Side-chain replacements in a nanobody designed against a tail fiber protein

The target is a tail fiber protein: MFGFGVWNASGVDINTGFVKINAIGSNSIPQDFTGNLSYPLPAGYTLDFLFQPAGQPSTSRRKRISASGNTVSITEVGGGDYSPGTYPWVVGNLLAYAR

The starting nanobody, numbered sequentially rather than by an antibody scheme: EVQLVESGGGVVQPGGSLRLSCAASGFTYDYGNMYWYRQAAGIERELIASITDTGSTFYVDSVKGRFTISRDNSENTMYLQMNSLRAEDTGLYYCAKQVLYPGDYDPNDFDNGLVWGQGTLVTVSS

Predicted complex (target, then binder):
Amino acid sequence: MFGFGVWNASGVDINTGFVKINAIGSNSIPQDFTGNLSYPLPAGYTLDFLFQPAGQPSTSRRKRISASGNTVSITEVGGGDYSPGTYPWVVGNLLAYAR
Amino acid sequence: EVQLVESGGGVVQPGGSLRLSCAASGFTYDYGNMYWYRQAAGIERELIASITDTGSTFYVDSVKGRFTISRDNSENTMYLQMNSLRAEDTGLYYCAKQVLYPGDYDPNDFDNGLVWGQGTLVTVSS
Repeated sequence: MFGFGVWNASGVDINTGFVKINAIGSNSIPQDFTGNLSYPLPAGYTLDFLFQPAGQPSTSRRKRISASGNTVSITEVGGGDYSPGTYPWVVGNLLAYAR
Repeated sequence: EVQLVESGGGVVQPGGSLRLSCAASGFTYDYGNMYWYRQAAGIERELIASITDTGSTFYVDSVKGRFTISRDNSENTMYLQMNSLRAEDTGLYYCAKQVLYPGDYDPNDFDNGLVWGQGTLVTVSS
């Protein structure tokens, strides 16, 4: 199986011998970043992600984070948008994985 | 123009050491995860080591303990220190880098979500 293990900032290896979860990238996302992050997604897998905010919001701005193909996209949305996939305008950590 | 250039490959005896370098230039962002892949003759290119933009590292079992990946963000360069080299380490070594990009970039410029270097040859022979 082609696999790529990625550890969070604490160094925890999530590919440790149980059913594999194929982490394929971890990125620190600056507060004001919008754009795209591409990942080396193995054939037959679907890209998914987790975003962990790492600060207190200092504005009402919000972002949407979504995955399509091998790419995670981050865009600004309205400050009243609390629909699924939206997050506060803060620095955070993005973990991409193949499922 | 986005470019990765590997260097440091060569011929070495078993048990020897080599240090590979991968210099990155032309990227919109200096961040992004970086990777070393290896391709032996007749085999698909395989991931052997990676380093995230936060400094976390990963190694496949066959190189763990012998190879060390590192990066110097001030020089936009990644390294692979290879110690205790074996004949089965012979192959073409590629670096690859994740690209963070704005929405006007053509995604067909990536191969499997990465930008790739041209490779540097490592030959381990007695």

Every structure and every verdict on binding here is predicted; none is measured.

1. We begin with p.Gly103Pro and p.Leu114Tyr, both in the binder's CDR3, and the calculation disfavors the pair against the starting design, our baseline. Gly103 only grazes target Asn36, while Leu114 rests on target Pro40. The mutant cannot be placed reliably on the target, so its contacts are unknown. A stiffer loop or a bulkier group beside Pro40 could be responsible.

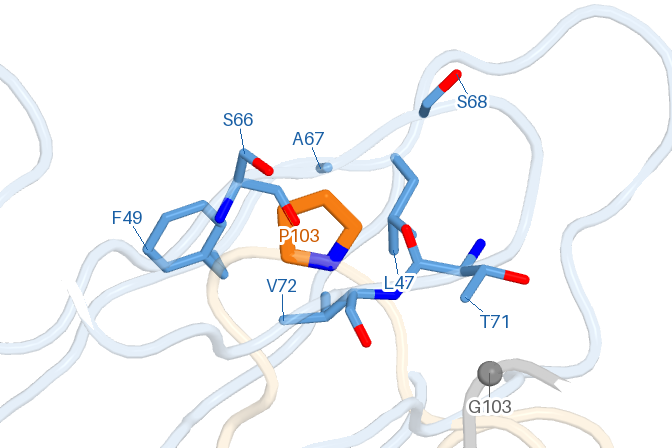
The p.Gly103Pro replacement laid onto the baseline pose, with the old residue gray, the new one orange, and target residues including Phe49, Ser68 and Thr71 blue. Throughout, dashed lines are the polar contacts of just the one model drawn; a bond that most other predictions lack is treated as absent in the text.

2. In CDR1, p.Tyr31Phe underperforms in silico. The replacement keeps the ring and removes its hydroxyl. Tyr31 has no steady contact with the target, and the position of Phe31 is uncertain, so the contacts do not explain this result.

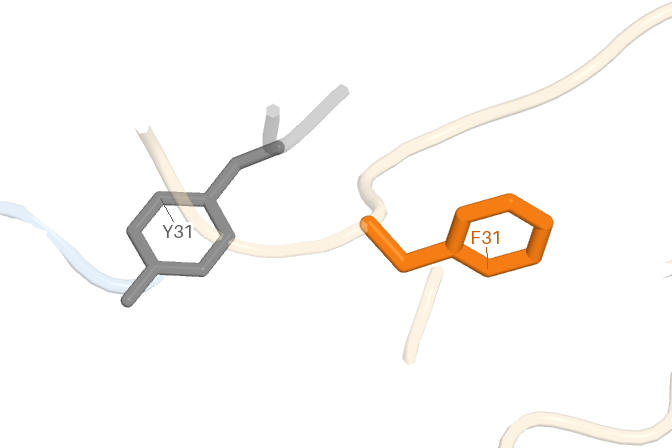
The p.Tyr31Phe replacement, with no target residue near enough to draw.

3. The CDR3 replacement p.Asn112Asp is inferior by the score. Asn112 lies against target Pro40 and hydrogen-bonds to the backbone of target Leu41. Aspartate has nearly the same shape, but carries a charge and lacks the amide's hydrogen-bond donor. Either difference may matter, though there is no dependable model of the mutant complex.

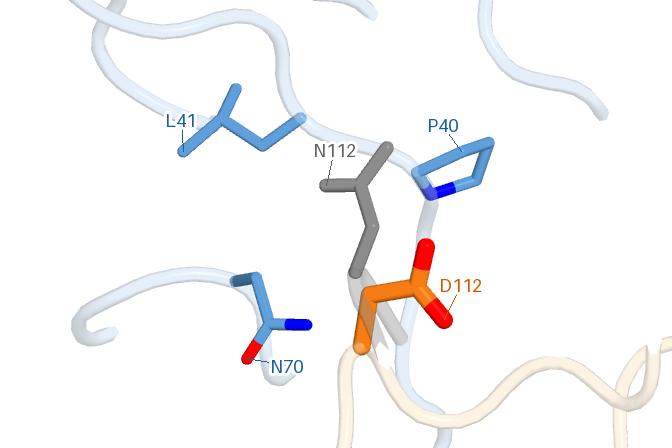
The p.Asn112Asp replacement beside target Pro40, Leu41 and Asn70.

4. With p.Leu100Pro, also in CDR3, the mutant is disfavored by the calculation. Leu100 sits on a hydrophobic patch formed by target Phe33 and Leu37. The proline mutant finds no clear placement. Proline reaches less far and constrains the backbone, which plausibly spoils that fit.

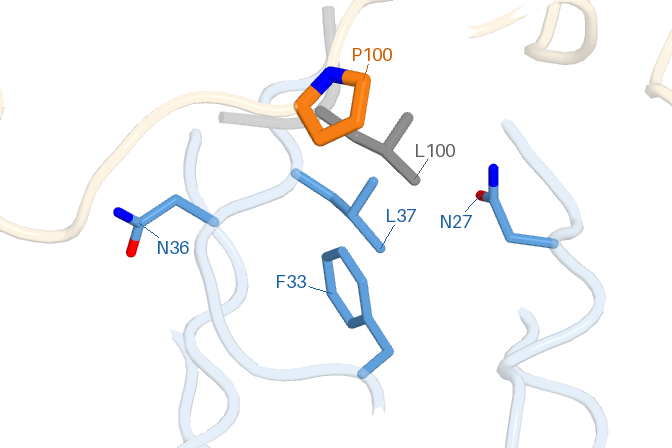
The p.Leu100Pro replacement among target Asn27, Phe33, Asn36 and Leu37.

5. Combining p.Asn33Tyr in CDR1 with p.Tyr101Thr in CDR3 is far inferior by the score. Binder Asn33 skims the target strand from Gly25 to Asn27. Tyr101 lies against target Asn36 and pairs with it backbone to backbone. The new contacts are unresolved; crowding at position 33 and lost packing at 101 are both possible.

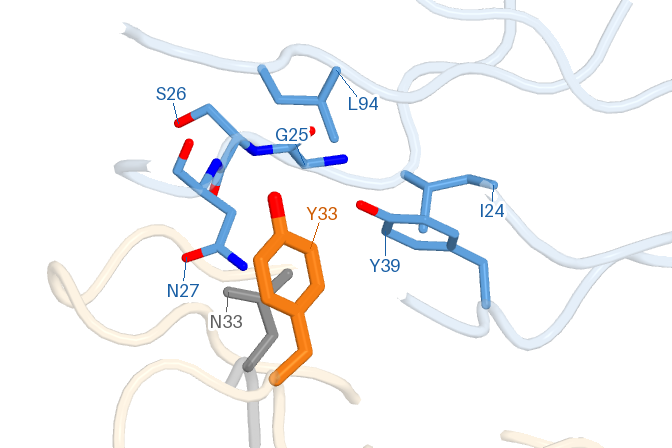
The p.Asn33Tyr replacement near target Ile24 to Asn27, Tyr39 and Leu94.

6. On its own, p.Tyr101Leu underperforms in silico. Leucine could in principle keep the backbone hydrogen bonds that Tyr101 makes with target Asn36, yet the mutant has no reliable pose. This suggests that the side chain matters too, perhaps because a flat ring covers Asn36 better than a branched aliphatic group.

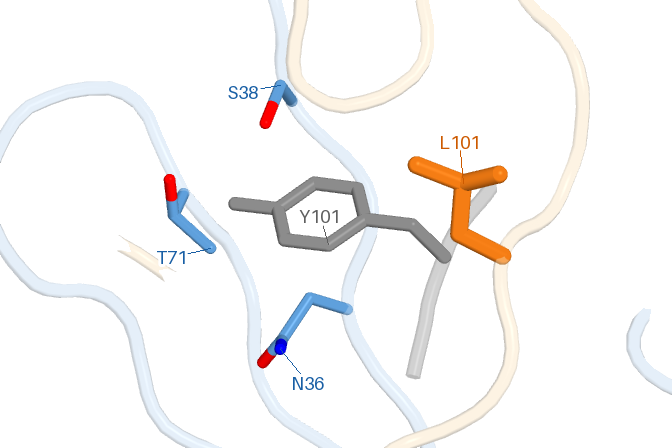
The p.Tyr101Leu replacement with target Asn36, Ser38 and Thr71.

7. Next come p.Asp53Asn in CDR2 and p.Asn112Asp in CDR3, a pair the calculation disfavors. Asp53 touches target Asn27 and hydrogen-bonds to the backbone of target Ser28, while Asn112 engages target Pro40 and Leu41. Net charge is preserved, but neither new residue can be located with confidence. Since p.Asn112Asp loses alone, we learn little about position 53.

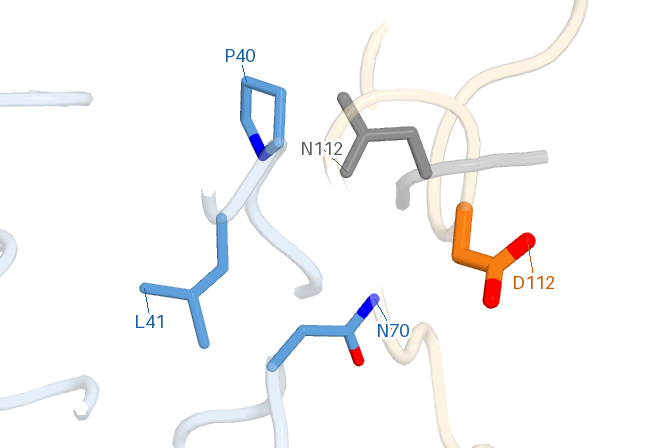
The p.Asn112Asp replacement overlaid on the baseline pose, by target Pro40, Leu41 and Asn70.

8. The mutant carrying p.Asn33Tyr and the CDR2 replacement p.Thr52Ser underperforms by a wide margin in silico. Both original residues lightly touch the target strand around Ser26, and their successors have no trustworthy placement. Tyr33 is now common to two large losses, hinting at too little room for a ring, although it is isolated in neither.

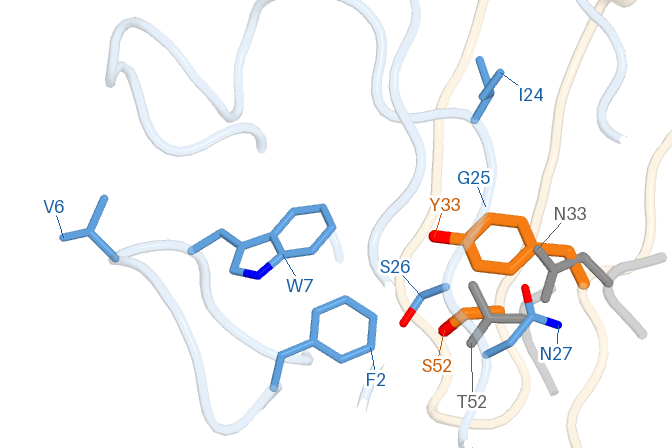
The p.Asn33Tyr and p.Thr52Ser replacements near target Phe2, Val6, Trp7 and Ile24 to Asn27.

9. Together, p.Asn33Gln and p.Gly113Arg are strongly disfavored by the calculation. Gly113, in CDR3, hydrogen-bonds through its backbone to target Ser38. Arginine adds bulk and charge there, while glutamine lengthens the side chain facing target Gly25 to Asn27. Either could hinder a close approach, but the modelled complex is too uncertain to tell.

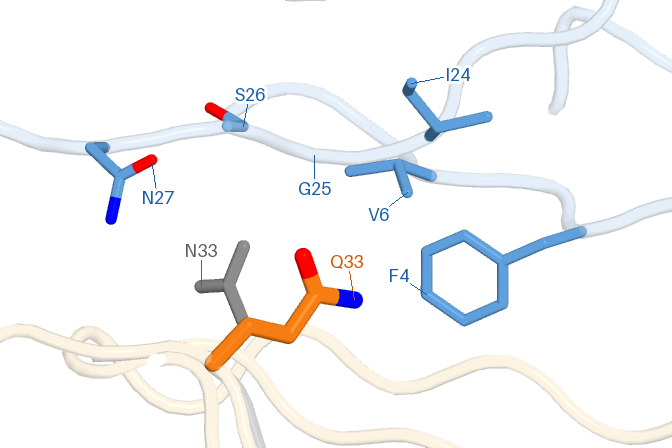
The p.Asn33Gln replacement laid onto the baseline pose, near target Phe4, Val6 and Ile24 to Asn27.

10. Two CDR2 replacements, p.Asp53Asn and p.Thr57Ala, give a mutant that is inferior by the score. One removes the charge beside target Asn27 and Ser28, and the other trims a residue that just brushes target Trp7. No settled arrangement emerges, and we cannot separate their effects.

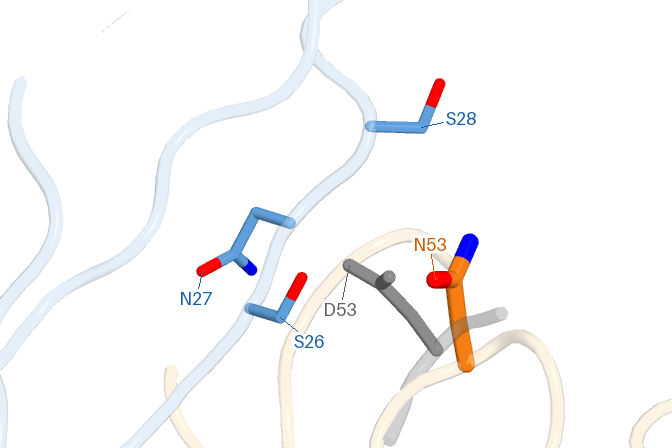
The p.Asp53Asn replacement beside target Ser26, Asn27 and Ser28.

11. Within CDR3, p.Tyr101Ser plus p.Phe110Asn underperforms in silico. Serine offers little surface to cover target Asn36 as tyrosine does. Phe110 has no lasting target contact, but its ring might support the loop itself. With the mutant's orientation in doubt, either missing ring could account for the loss.

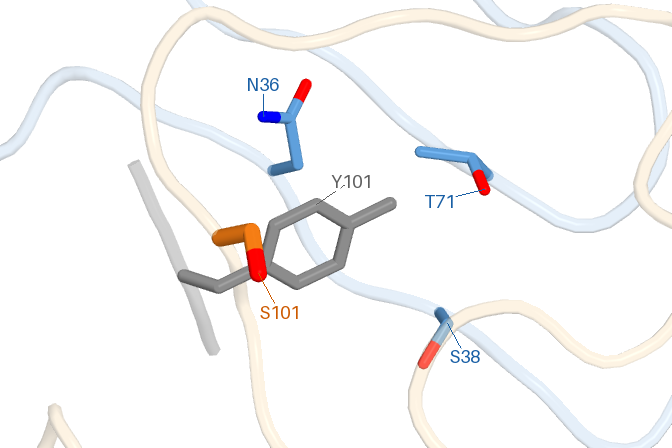
The p.Tyr101Ser replacement on the baseline pose, with target Asn36, Ser38 and Thr71.

12. Pairing p.Tyr29Asn in CDR1 with p.Tyr101Asn is greatly inferior by the score. In the baseline, Tyr29 leans on target Phe33 and Tyr101 on target Asn36. The mutant yields no credible contacts. Small polar amides presumably substitute poorly for two broad rings, though the share of each is unknown.

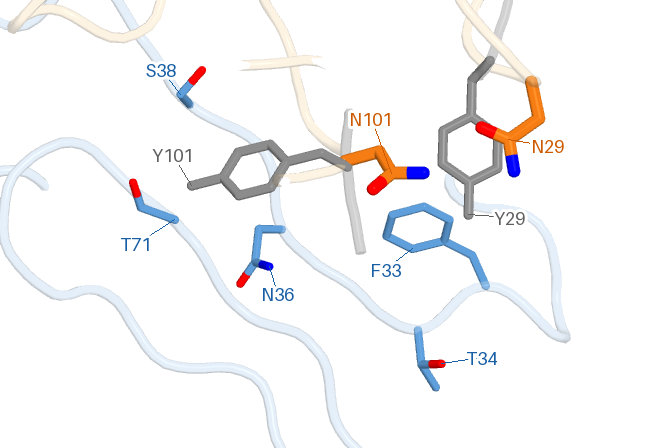
The p.Tyr101Asn and p.Tyr29Asn replacements on the baseline pose, with target Phe33, Thr34, Asn36, Ser38 and Thr71.

13. The single replacement p.Phe110Tyr is disfavored by the calculation. It adds just a hydroxyl to a CDR3 ring that has no consistent partner on the target. The mutant's placement is unclear, and the contacts offer no explanation.

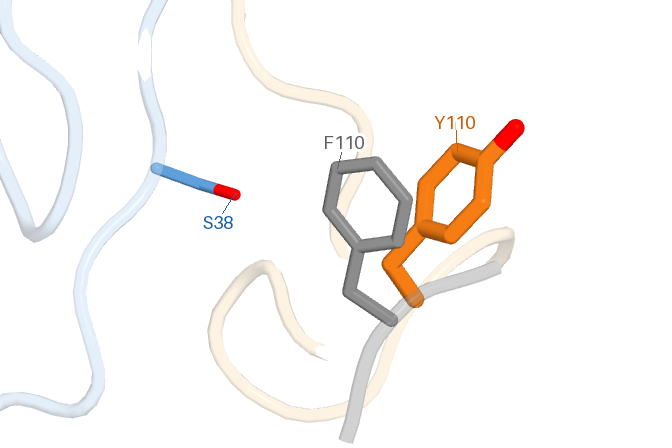
The p.Phe110Tyr replacement overlaid on the baseline pose, near target Ser38.

14. With p.Gly32Tyr in CDR1 and p.Thr52Met in CDR2, the mutant underperforms heavily in silico. Gly32 makes glancing contact with target Asn27, as Thr52 does with target Ser26. Both replacements add bulk facing the same strand. Crowding is a reasonable inference, although no reliable structure shows it.

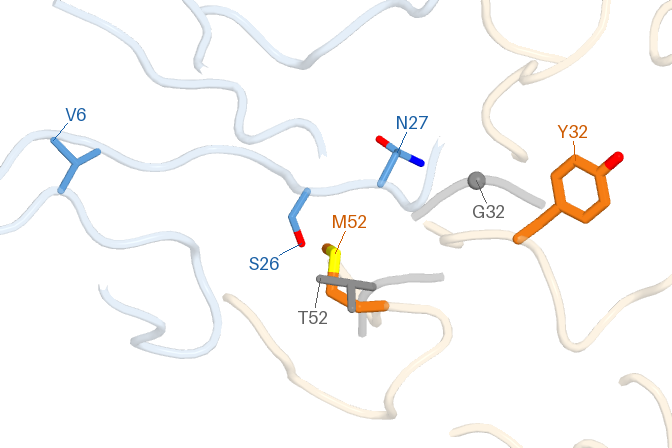
The p.Thr52Met and p.Gly32Tyr replacements with target Val6, Ser26 and Asn27.

15. The CDR2 replacement p.Ser50Gln, joined with p.Phe110Asn, is inferior by the score. Neither original residue steadily touches the target, and the mutant's pose is undetermined, so the contacts leave the cause open. The starting design remains the baseline.

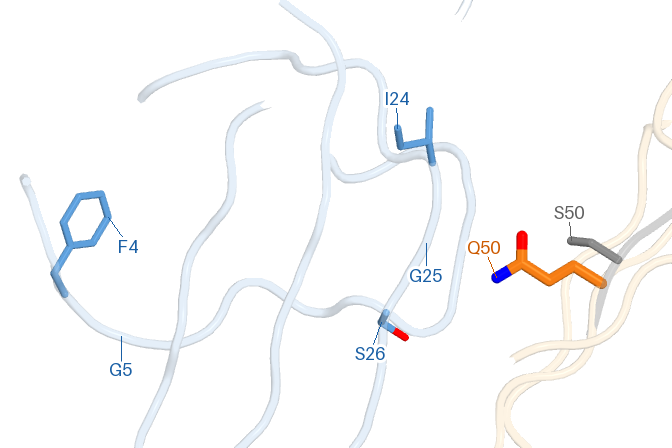
The p.Ser50Gln replacement near target Phe4, Gly5 and Ile24 to Ser26.

16. Combining p.Tyr31Phe in CDR1 with p.Phe58Leu in CDR2 outperforms the baseline in silico. Where Tyr31 has no steady partner, Phe31 nestles against target Pro30 and Phe33, and its backbone hydrogen-bonds to target Asn27. A nonpolar ring suits those two hydrophobic loop residues. Position 58 meanwhile trades target Phe4 and Gly5 for Trp7. Because p.Tyr31Phe alone loses, any benefit from it appears to depend on Leu58, which is not tested by itself. Both replacements enter the new baseline.

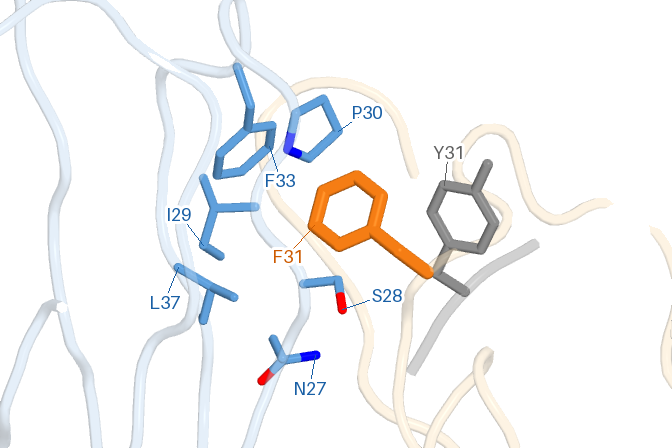
The p.Tyr31Phe replacement among target Asn27 to Pro30, Phe33 and Leu37.

17. On this baseline, the CDR3 pair p.Gln98Ile and p.Tyr101Gln is strongly disfavored by the calculation. Gln98 bridges two target strands, hydrogen-bonding to Asn27 and to the backbone of Ser38. An isoleucine side chain can make neither bond, and glutamine at 101 gives up the ring beside target Asn36. Both losses may contribute, but the mutant cannot be positioned with confidence. Neither replacement is kept.

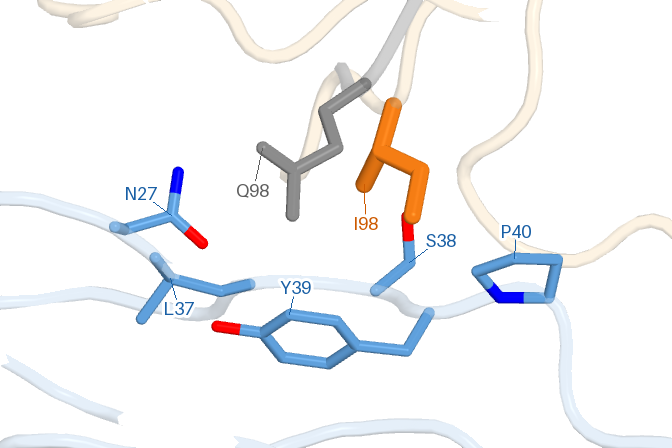
The p.Gln98Ile replacement on the baseline pose, with target Asn27 and Leu37 to Pro40.

18. The CDR3 replacement p.Leu100Ile is far superior by the score. In the current baseline, Leu100 reaches only target Leu37, whereas Ile100 contacts both Leu37 and Phe33. Elsewhere, binder Pro102 gains a backbone hydrogen bond to target Asn36, and binder Leu58 loses its contact with target Trp7. Isoleucine is equally large but branches nearer the backbone and favors an extended chain, which may seat CDR3 better along the target strand. The replacement is kept.

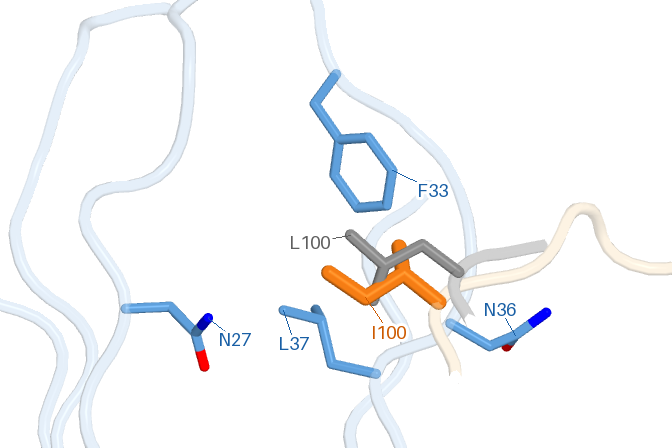
The p.Leu100Ile replacement among target Asn27, Phe33, Asn36 and Leu37.

The best design overall carries p.Tyr31Phe, p.Phe58Leu and p.Leu100Ile. It far outperforms the start in silico, and its interface is predicted with moderate confidence.

Its sequence is: EVQLVESGGGVVQPGGSLRLSCAASGFTYDFGNMYWYRQAAGIERELIASITDTGSTLYVDSVKGRFTISRDNSENTMYLQMNSLRAEDTGLYYCAKQVIYPGDYDPNDFDNGLVWGQGTLVTVSS

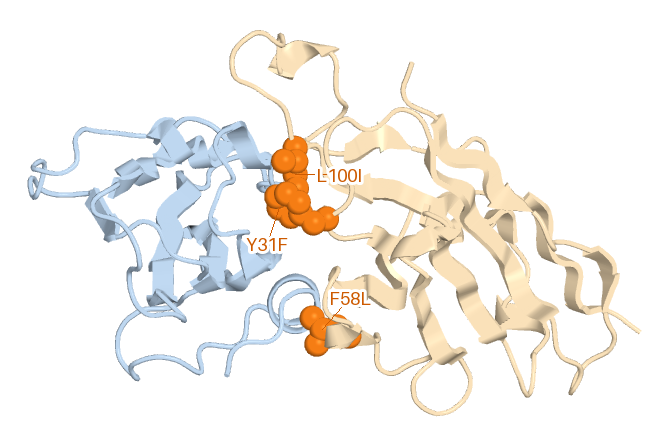
The whole final complex, with the target pale blue, the binder pale orange and the side chains that differ from the start as orange spheres.

So what does this target want from a binder? The predictions favor hydrophobic cover around target Pro30, Phe33 and Leu37, supplied by aromatic rings at binder positions 29 and 31 and by isoleucine at 100. Position 100 gives the clearest evidence: isoleucine is preferred to leucine, and leucine to proline. Phe31 is favored only in company with Leu58, even though Leu58 ends up without a steady target contact.

They also favor a CDR3 that runs along target Asn36 to Leu41. Binder Val99, Tyr101 and Pro102 provide backbone hydrogen bonds, and every mutant lacking the tyrosine at 101 fares worse. Neutral amides at binder Gln98 and Asn112 bond to the target backbone, and the aliphatic Leu114 covers target Pro40. In CDR1, the small polar Asn33 bonds to the backbone of target Ser26.

The single replacements argue against proline at binder position 100, leucine at 101, tyrosine at 110 and aspartate at 112. More tentatively, since the evidence comes from pairs, the predictions favor keeping the hydrogen-bonding side chain at 98 and avoiding added bulk at 32, 33, 52 and 113, where the binder approaches the target's strands.